Substitutions in a nanobody directed at a Streptomyces KOW domain protein

A cysteine in a loop, against which a tyrosine and a tryptophan of the starting nanobody both rested, was the most distinctive residue of this site on a KOW domain-containing protein from Streptomyces. Nothing here was measured: the structures and all effects on binding came from computational prediction.

The target sequence, possibly one domain of the protein: MVGLITAGAVDAHLPLLTRTIQQRHRQVREKDAQRAMAAVPLGARVRINRTAVPQYLRGTTGTVTGFTGRKVEILLDRSHGRCGSCLVRVGPLSVDVLDPG

The starting nanobody: QVQLVESGGGLVQPRGSLRLSCAASGFIDDFIVMSWYRQAPGKEREMVSTIFIKKPFTNYSDSVKGRFTISRDNAKNTVYLHMNSLKPEDTAVYYCNAASDDENPWGQGTQVTVSS

Modelled complex:
């Protein structure tokens, strides 16, 4: 396949191949998120990792309280002074399950 | 909105015991979890214990594990924190918190002081 692409043998199909590859990447990422979601049990001790969008959440720890849509709900161990809520929602790929011991 | 009112705080000697209560103005069955947090002067508010309302899970911070017990009485819409073997380090304002999909109310806090 790579040789045919570099040789120009499939140039008329490059827009379709690009879209197909992009769709497959999205499907793989969604599968990874679903697998990560399934690996995070209710009540689990977790750390929010460096991929979390709100930077103040990165490195924080908490307890999984539930799941909403494609997100994990976490009750944080510490209330950070300017947030009024200790309940946060993050993507499952942003959550690392802590070793129970 | 559900309101939470803490009570039972006070001054106690080291190795003493206290029971805190958090009374809810509505059914606690509507919440996912209820928790106790505490805040010592100059420190961030930190989780002490959490009880799941509809699941048999409880969590404790490492600093209180084995000394504190969280429990609930659904008939009274009340969550308790039984504190034993109290240490000066447990001195803080203790806050009740509840969380659901719709709301995450806090109580006003109750002071616990363990004399040194």
């Amino acid at each position: 396949m790579v040789g045919l692409i570099t040789a120009g043998a499939v140039d008329a199909h490059l827009p379709l191949l690009t879209r197909t590859i992009q769709q497959r990447h999205r499907q793989v990422r969604e599968k990874d998120a679903q697998r990560a979601m399934a690996a995070v049990p209710l009540g689990a001790r977790v750390r929010i990792n460096r991929t979390a969008v709100p930077q103040y959440l990165r490195g924080t720890t908490g307890t999984v309280t539930g799941f909403t849509g494609r997100k994990v709900e976490i009750l944080l161990d510490r209330s950070h002074g300017r947030c009024g809520s200790c309940l946060v929602r993050v993507g499952p790929l942003s959550v690392d399950v802590l070793d129970p011991g | 909105q559900v309101q939470l009112v803490e009570s039972g705080g006070g001054l106690v000697q080291p190795r003493g015991s206290l029971r805190l209560s958090c009374a809810a103005s509505g059914f606690i069955d509507d919440f996912i979890v209820m928790s106790w947090y505490r805040q010592a002067p100059g420190k961030e508010r930190e989780m002490v214990s959490t009880i799941f309302i509809k699941k048999p899970f409880t969590n404790y911070s490492d600093s209180v594990k084995g000394r504190f017990t969280i429990s609930r009485d659904n008939a009274k819409n009340t969550v308790y924190l039984h504190m034993n073997s109290l240490k000066p380090e447990d001195t803080a304002v203790y806050y009740c918190n509840a969380a659901s999909d719709d709301e995450n109310p806090w109580g006003q806090g109750t002071q616990v002081t363990v004399s040194s």

Numbering runs sequentially along each chain and follows no antibody scheme. The cysteine was target Cys86, met by binder Tyr37 and Trp106. Elsewhere in the framework, binder Arg45 and Met47 made backbone hydrogen bonds with target Ser79 and Asp77, and binder Glu46 formed a salt bridge with target Arg78. CDR1 and CDR2 lay against target Leu42, Gly43, Thr63 and Thr65. Each step was built on and compared with the reference, the best design up to that point.

Step 1. Phe57→Arg and Asn59→Tyr were made together in CDR2. Phe57 had only grazed target Leu42 and Gly43, while Asn59 had hydrogen-bonded to target Thr63. The variant scored above the starting design and became the reference. Arg57 reached target Gly101, Tyr59 lay against target Arg45, and binder Asn104 picked up target Leu87, although binder Phe52 and Lys55 lost some packing. An aromatic ring is a good partner for arginine's flat, charged group, which may have helped, but neither substitution was tested alone.

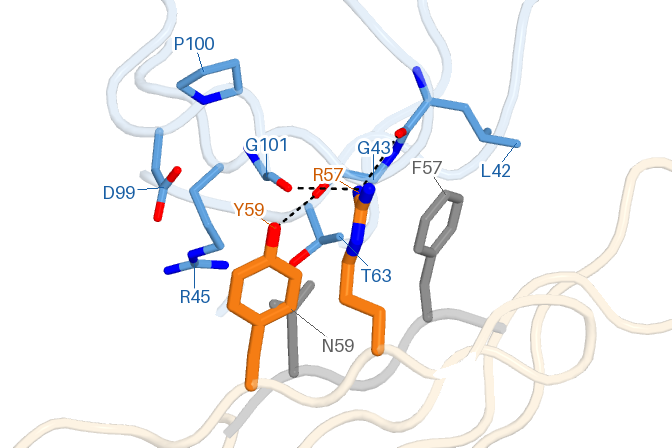
Phe57→Arg and Asn59→Tyr near target Leu42, Gly43, Arg45, Thr63 and Gly101, with old side chains gray, new ones orange and target residues blue. These views use one predicted model apiece and draw its polar contacts as dashes; the discussion ignores those that don't recur across predictions.

Step 2. Lys55→Arg altered a CDR2 residue that barely reached target Leu42, and Tyr59→Asn removed the ring from target Arg45. The pair was predicted to destabilize the complex and was dropped. No reliable pose emerged. Losing the tyrosine's packing was a plausible cause, though the arginine may have contributed.

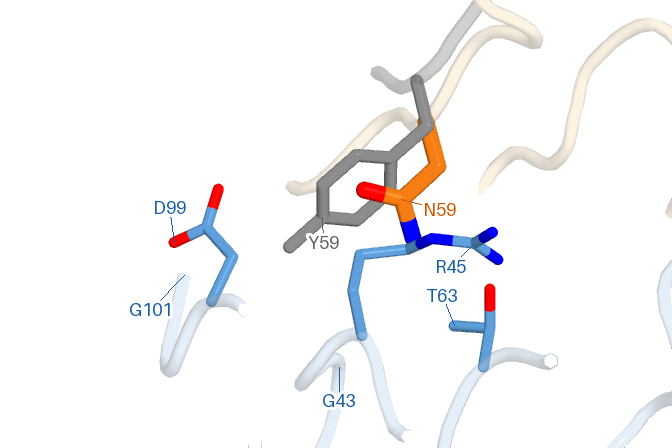
Tyr59→Asn, with target Gly43, Arg45 and Thr63.

Step 3. Ser35→Asn changed a CDR1 residue in faint contact with target Leu75. The modelled interaction got much weaker, and the serine stayed. The nanobody could not be placed with confidence, so I could only infer that there was little room beside the leucine for anything larger.

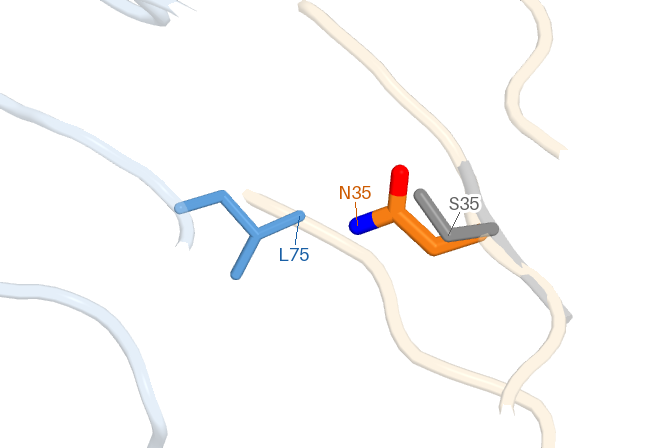
Ser35→Asn laid onto the reference pose, beside target Leu75.

Step 4. Ser35→Arg, at the same spot by target Leu75, came with Phe52→Leu in CDR2, where the ring had covered target Gly43 and Thr63. This variant scored far below the reference and was discarded. Its binding geometry was uncertain. Crowding at position 35 would fit the previous step, but the leucine's share could not be separated out.

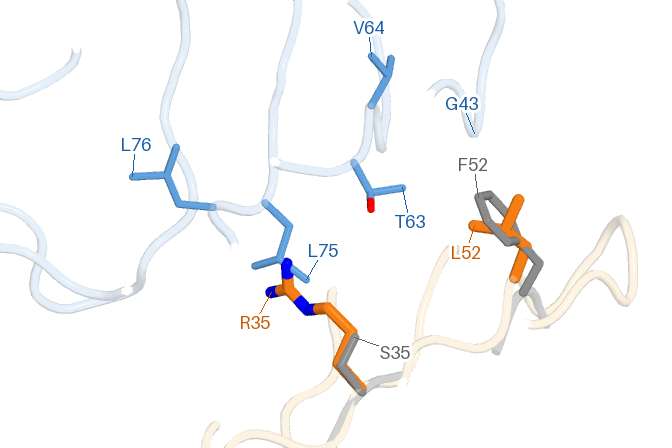
Ser35→Arg and Phe52→Leu laid onto the reference pose, with target Gly43, Thr63 and Leu75.

Step 5. Arg57→Leu and Tyr59→Gln replaced the residues resting on target Gly101 and Arg45, respectively. They were predicted to be tolerated, with no clear gain, so the reference stood. Leu57 settled on target Leu42, while Gln59 hydrogen-bonded to the backbone of target Gly43 and lay along Arg45 and Thr63. Binder Phe52 and Lys55 recovered their earlier packing, and Asn104 let go of target Leu87. One workable set of contacts had apparently been traded for another.

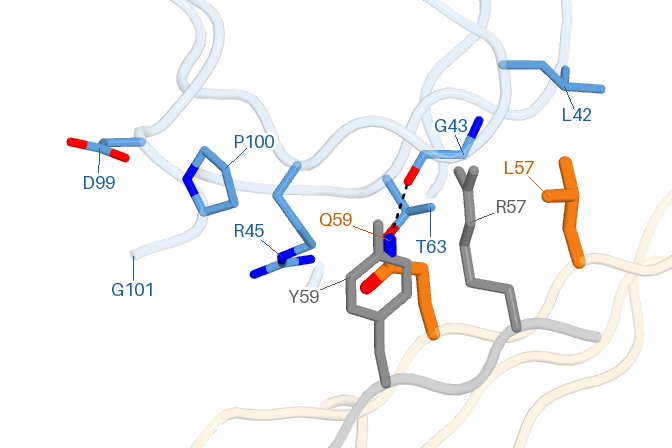
Arg57→Leu and Tyr59→Gln among target Leu42, Gly43, Arg45, Thr63 and Gly101.

Step 6. Ile32→Asp in CDR1 was paired with Asn104→Glu in CDR3. The isoleucine had touched target Leu42 and Thr65, the asparagine target Ser85 and Leu87. The prediction was severely damaging, and neither was kept. No trustworthy pose remained. Both substitutions put a carboxylate where a neutral side chain had met uncharged surface, and either could have been costly to shield from water.

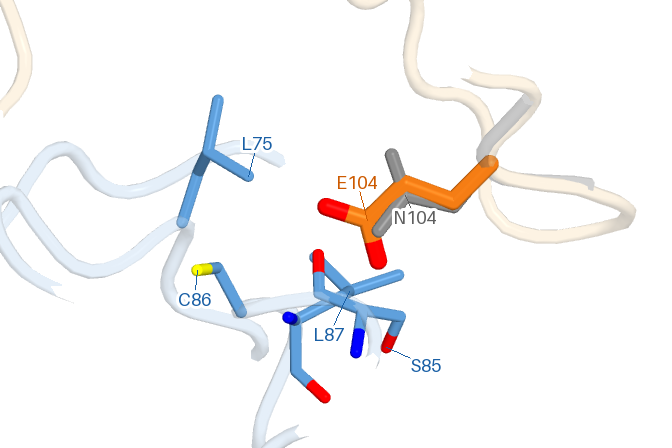
Asn104→Glu laid onto the reference pose, with target Ser85, Cys86 and Leu87.

Step 7. Lys55→Leu, at the edge of target Leu42, was combined with Asn104→Gln, next to target Ser85 and Leu87. Together they were predicted to destabilize the complex greatly and were set aside. The model found no convincing placement. Glutamine keeps the amide but adds a methylene, so length may have mattered at 104, unless the leucine was responsible.

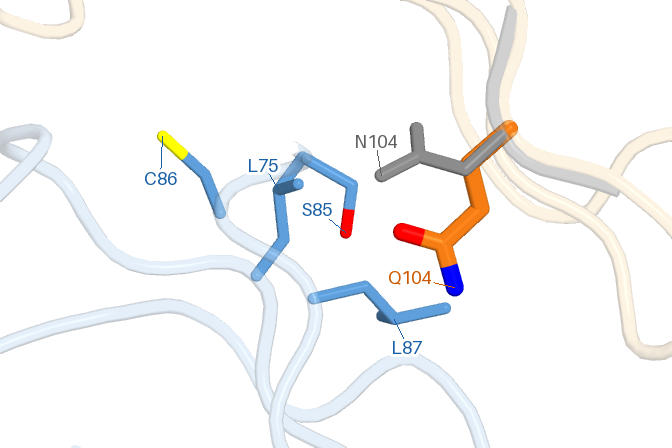
Asn104→Gln laid onto the reference pose, with target Ser85, Cys86 and Leu87.

Step 8. Lys55→Phe alone replaced the lysine that brushed target Leu42. It scored below the reference, which was retained. With no dependable pose there were no contacts to explain this, but simply offering the leucine a large hydrophobic neighbour was evidently not enough.

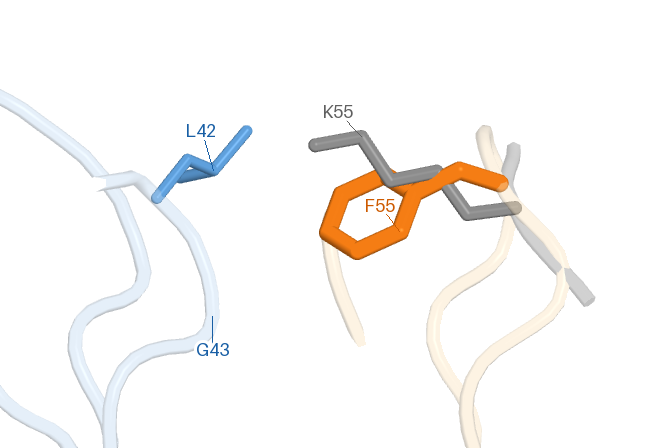
Lys55→Phe, with target Leu42 and Gly43.

Step 9. Lys55→Tyr put another ring at the position near target Leu42, while Tyr59→Asn again took away the one on target Arg45. The modelled interaction became far weaker, and the variant went no further. Its pose was unresolved. The variant differed from that of step 2 only at 55, which suggested that an aromatic ring suited this position less than arginine did.

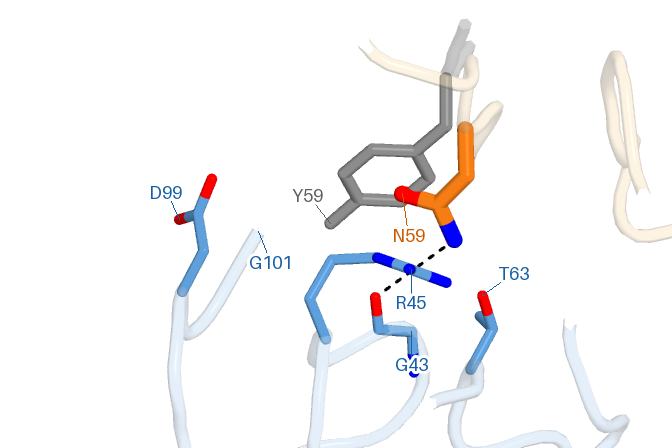
Tyr59→Asn, with target Gly43, Arg45 and Thr63.

Step 10. Ile32→Lys and Phe52→Val replaced residues that had packed against target Leu42 and Thr65, and against Gly43 and Thr63, respectively. The variant scored level with the reference and was not adopted. Lys32 kept contact with Leu42 and Val52 with Gly43, but both let go of the threonines. An unfavorable approach of binder Asp101 to the similarly charged target Glu73 also disappeared, perhaps offsetting the lost packing.

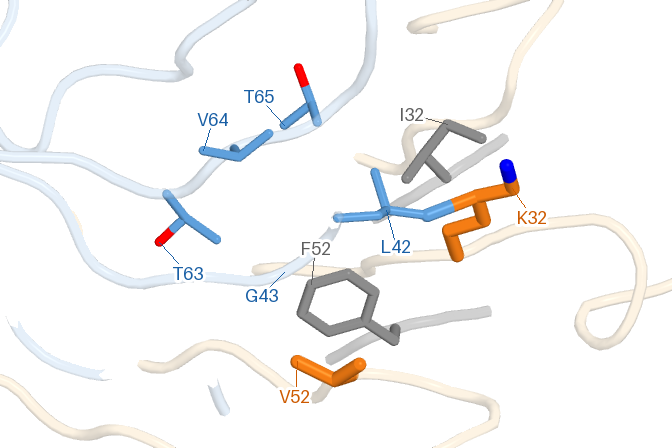
Ile32→Lys and Phe52→Val, with target Leu42, Gly43, Thr63 and Thr65.

Step 11. Ile32→Asp, at the contact with target Leu42 and Thr65, was now joined by Tyr59→Asp, opposite target Arg45. The pair was predicted to be highly damaging and was rejected. No credible pose appeared, although an aspartate might in principle pair with that arginine. Lost packing at both positions, or added negative charge in the neighbourhood of target Glu73, could have accounted for it.

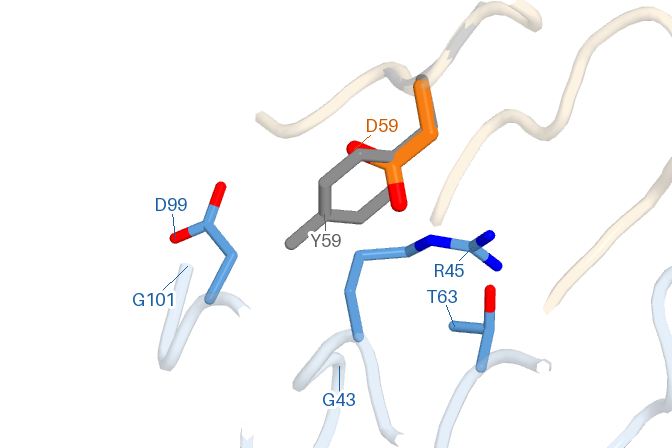
Tyr59→Asp laid onto the reference pose, with target Gly43, Arg45 and Thr63.

Step 12. Asn104→Asp changed the charge, but hardly the shape, of the residue against target Ser85 and Leu87. The result fell far below the reference, so the asparagine remained. The complex was not confidently modelled. Aspartate is charged and lacks the amide's hydrogen-bond donor; taken with steps 6 and 7, this suggested a need for a short, neutral amide.

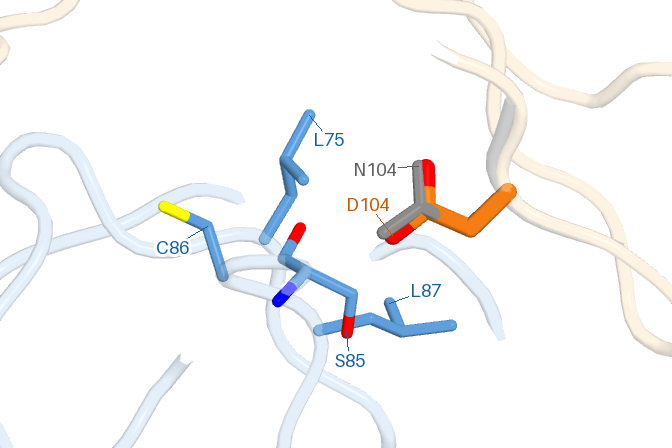
Asn104→Asp laid onto the reference pose, with target Ser85, Cys86 and Leu87.

Step 13. Lys55→Ile, by target Leu42, was made with Ala99→Ile in CDR3, where the alanine had touched target Thr65. They were predicted to stabilize the complex, and both entered the reference. Ile55 packed against Leu42, and Ile99 spanned Thr65, Leu75 and Leu87. Binder Phe52 regained Leu42, while Tyr59 and Trp106 hydrogen-bonded to target Arg45 and the Gly84 backbone. Binder Ile32 and Arg57 eased away from Thr65 and Gly101, and binder Asp101 no longer crowded target Glu73. Better filling of hydrophobic surface was the likely reason, though the credit could not be divided between the isoleucines.

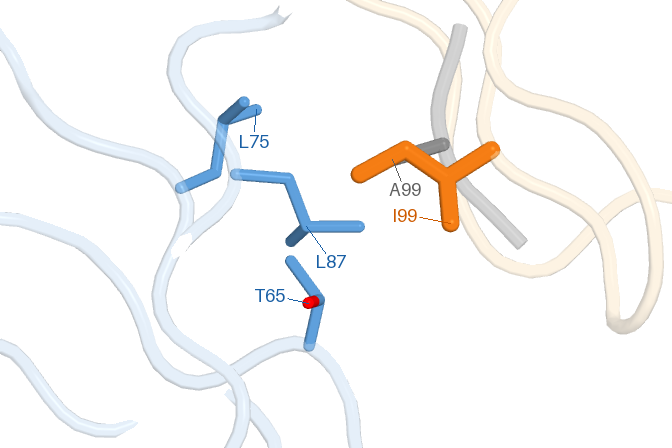
Ala99→Ile, with target Thr65, Leu75 and Leu87.

Step 14. Ile32→Arg replaced a side chain that by now scarcely touched target Thr65. The modelled interaction got stronger, and this became the reference. Arg32 formed a salt bridge with target Glu73 and a hydrogen bond to the Thr65 backbone, while binder Asn104 exchanged a hydrogen bond to target Ser85 for packing on Leu87. Arginine's reach and charge probably let it engage partners unavailable to isoleucine, consistent with lysine being tolerated here and both aspartate variants faring badly.

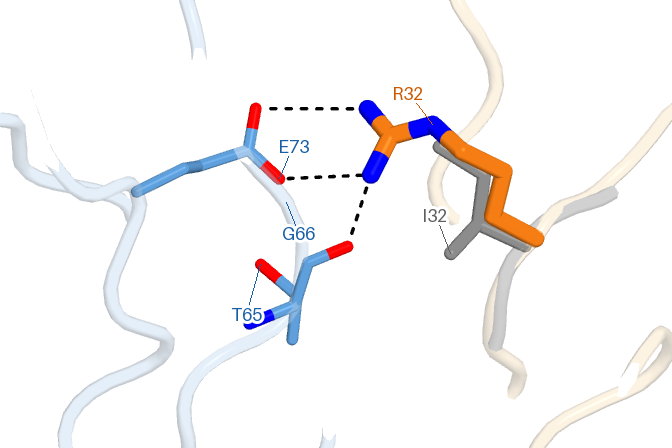
Ile32→Arg, with target Thr65, Gly66 and Glu73.

Step 15. Ser35→Met enlarged the residue skimming target Leu75, and Ile55→Val shortened the one packed on target Leu42. The combination was predicted to be strongly destabilizing and was not carried forward. Met35 did reach Leu75, but binder Ile99 lost that same leucine, and Val55 barely met Leu42. Binder Asn104 left target Leu87, and Arg57 lost a hydrogen bond it had been making to the target Gly43 backbone. Methionine may have competed with Ile99 for space, though the valine could also have contributed.

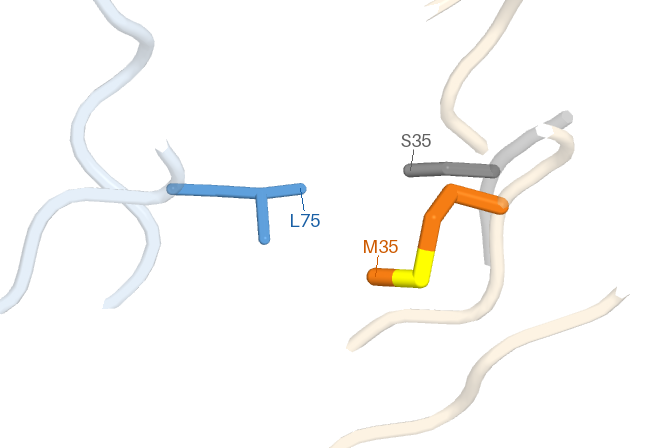
Ser35→Met, beside target Leu75.

Step 16. Arg57→Gly removed the side chain of a residue that lay against target Gly43 and hydrogen-bonded to its backbone. The variant scored below the reference, and the arginine was kept. Gly57 made no persistent contact with the target. Since leucine had been tolerated in step 5, the position seemed to need a side chain that reached the target more than it needed a charge.

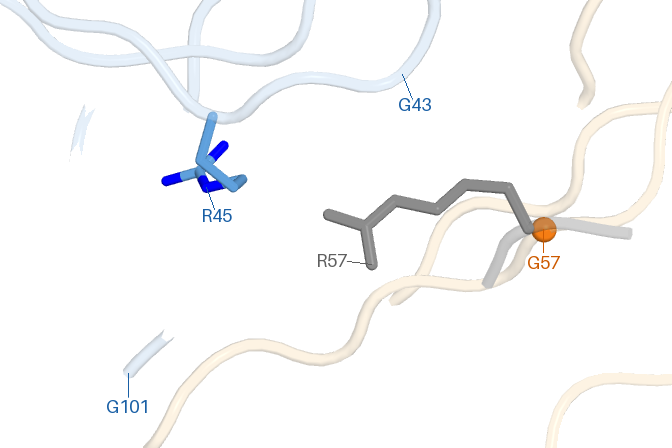
Arg57→Gly, with target Gly43, Arg45 and Gly101.

The best design was that of step 14, carrying Ile32→Arg, Lys55→Ile, Phe57→Arg, Asn59→Tyr and Ala99→Ile. It scored far above the starting nanobody, with a confidently predicted interface.

Its sequence: QVQLVESGGGLVQPRGSLRLSCAASGFIDDFRVMSWYRQAPGKEREMVSTIFIKIPRTYYSDSVKGRFTISRDNAKNTVYLHMNSLKPEDTAVYYCNAISDDENPWGQGTQVTVSS

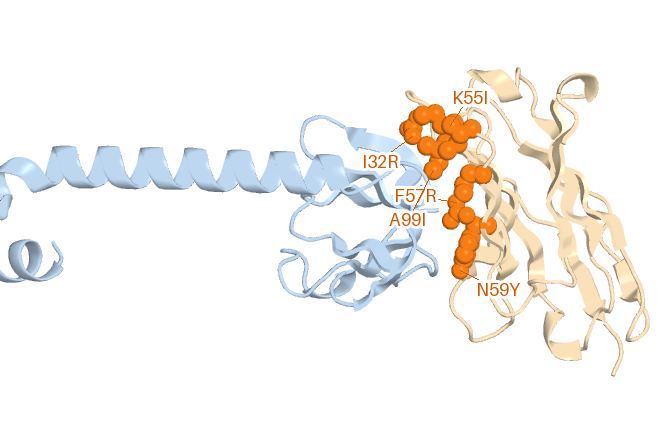
The whole final complex, with the target pale blue, the binder pale orange and side chains that differ from the start as orange spheres.

The predictions favored a binder that kept its framework against the target's Leu76 to Ser79 stretch and Cys86, through Tyr37, Arg45, Glu46, Met47 and Trp106, although these were never varied. Around that base they favored arginine at 32 for target Glu73 and the Thr65 backbone, and isoleucines, tested as a pair, at 55 for target Leu42 and at 99 for Thr65, Leu75 and Leu87. Along the target's Leu42 to Arg45 segment, binder Phe52, Arg57 and Tyr59 served well, though valine, leucine and glutamine, respectively, were tolerated in combinations.

The least forgiving binder positions appeared to be 35, which was best left a small serine, and 104, best left an asparagine. The predictions also argued against aromatic rings at 55, glycine at 57 and a carboxylate at 104, and, on the evidence of paired substitutions only, against aspartate at 32 or 59.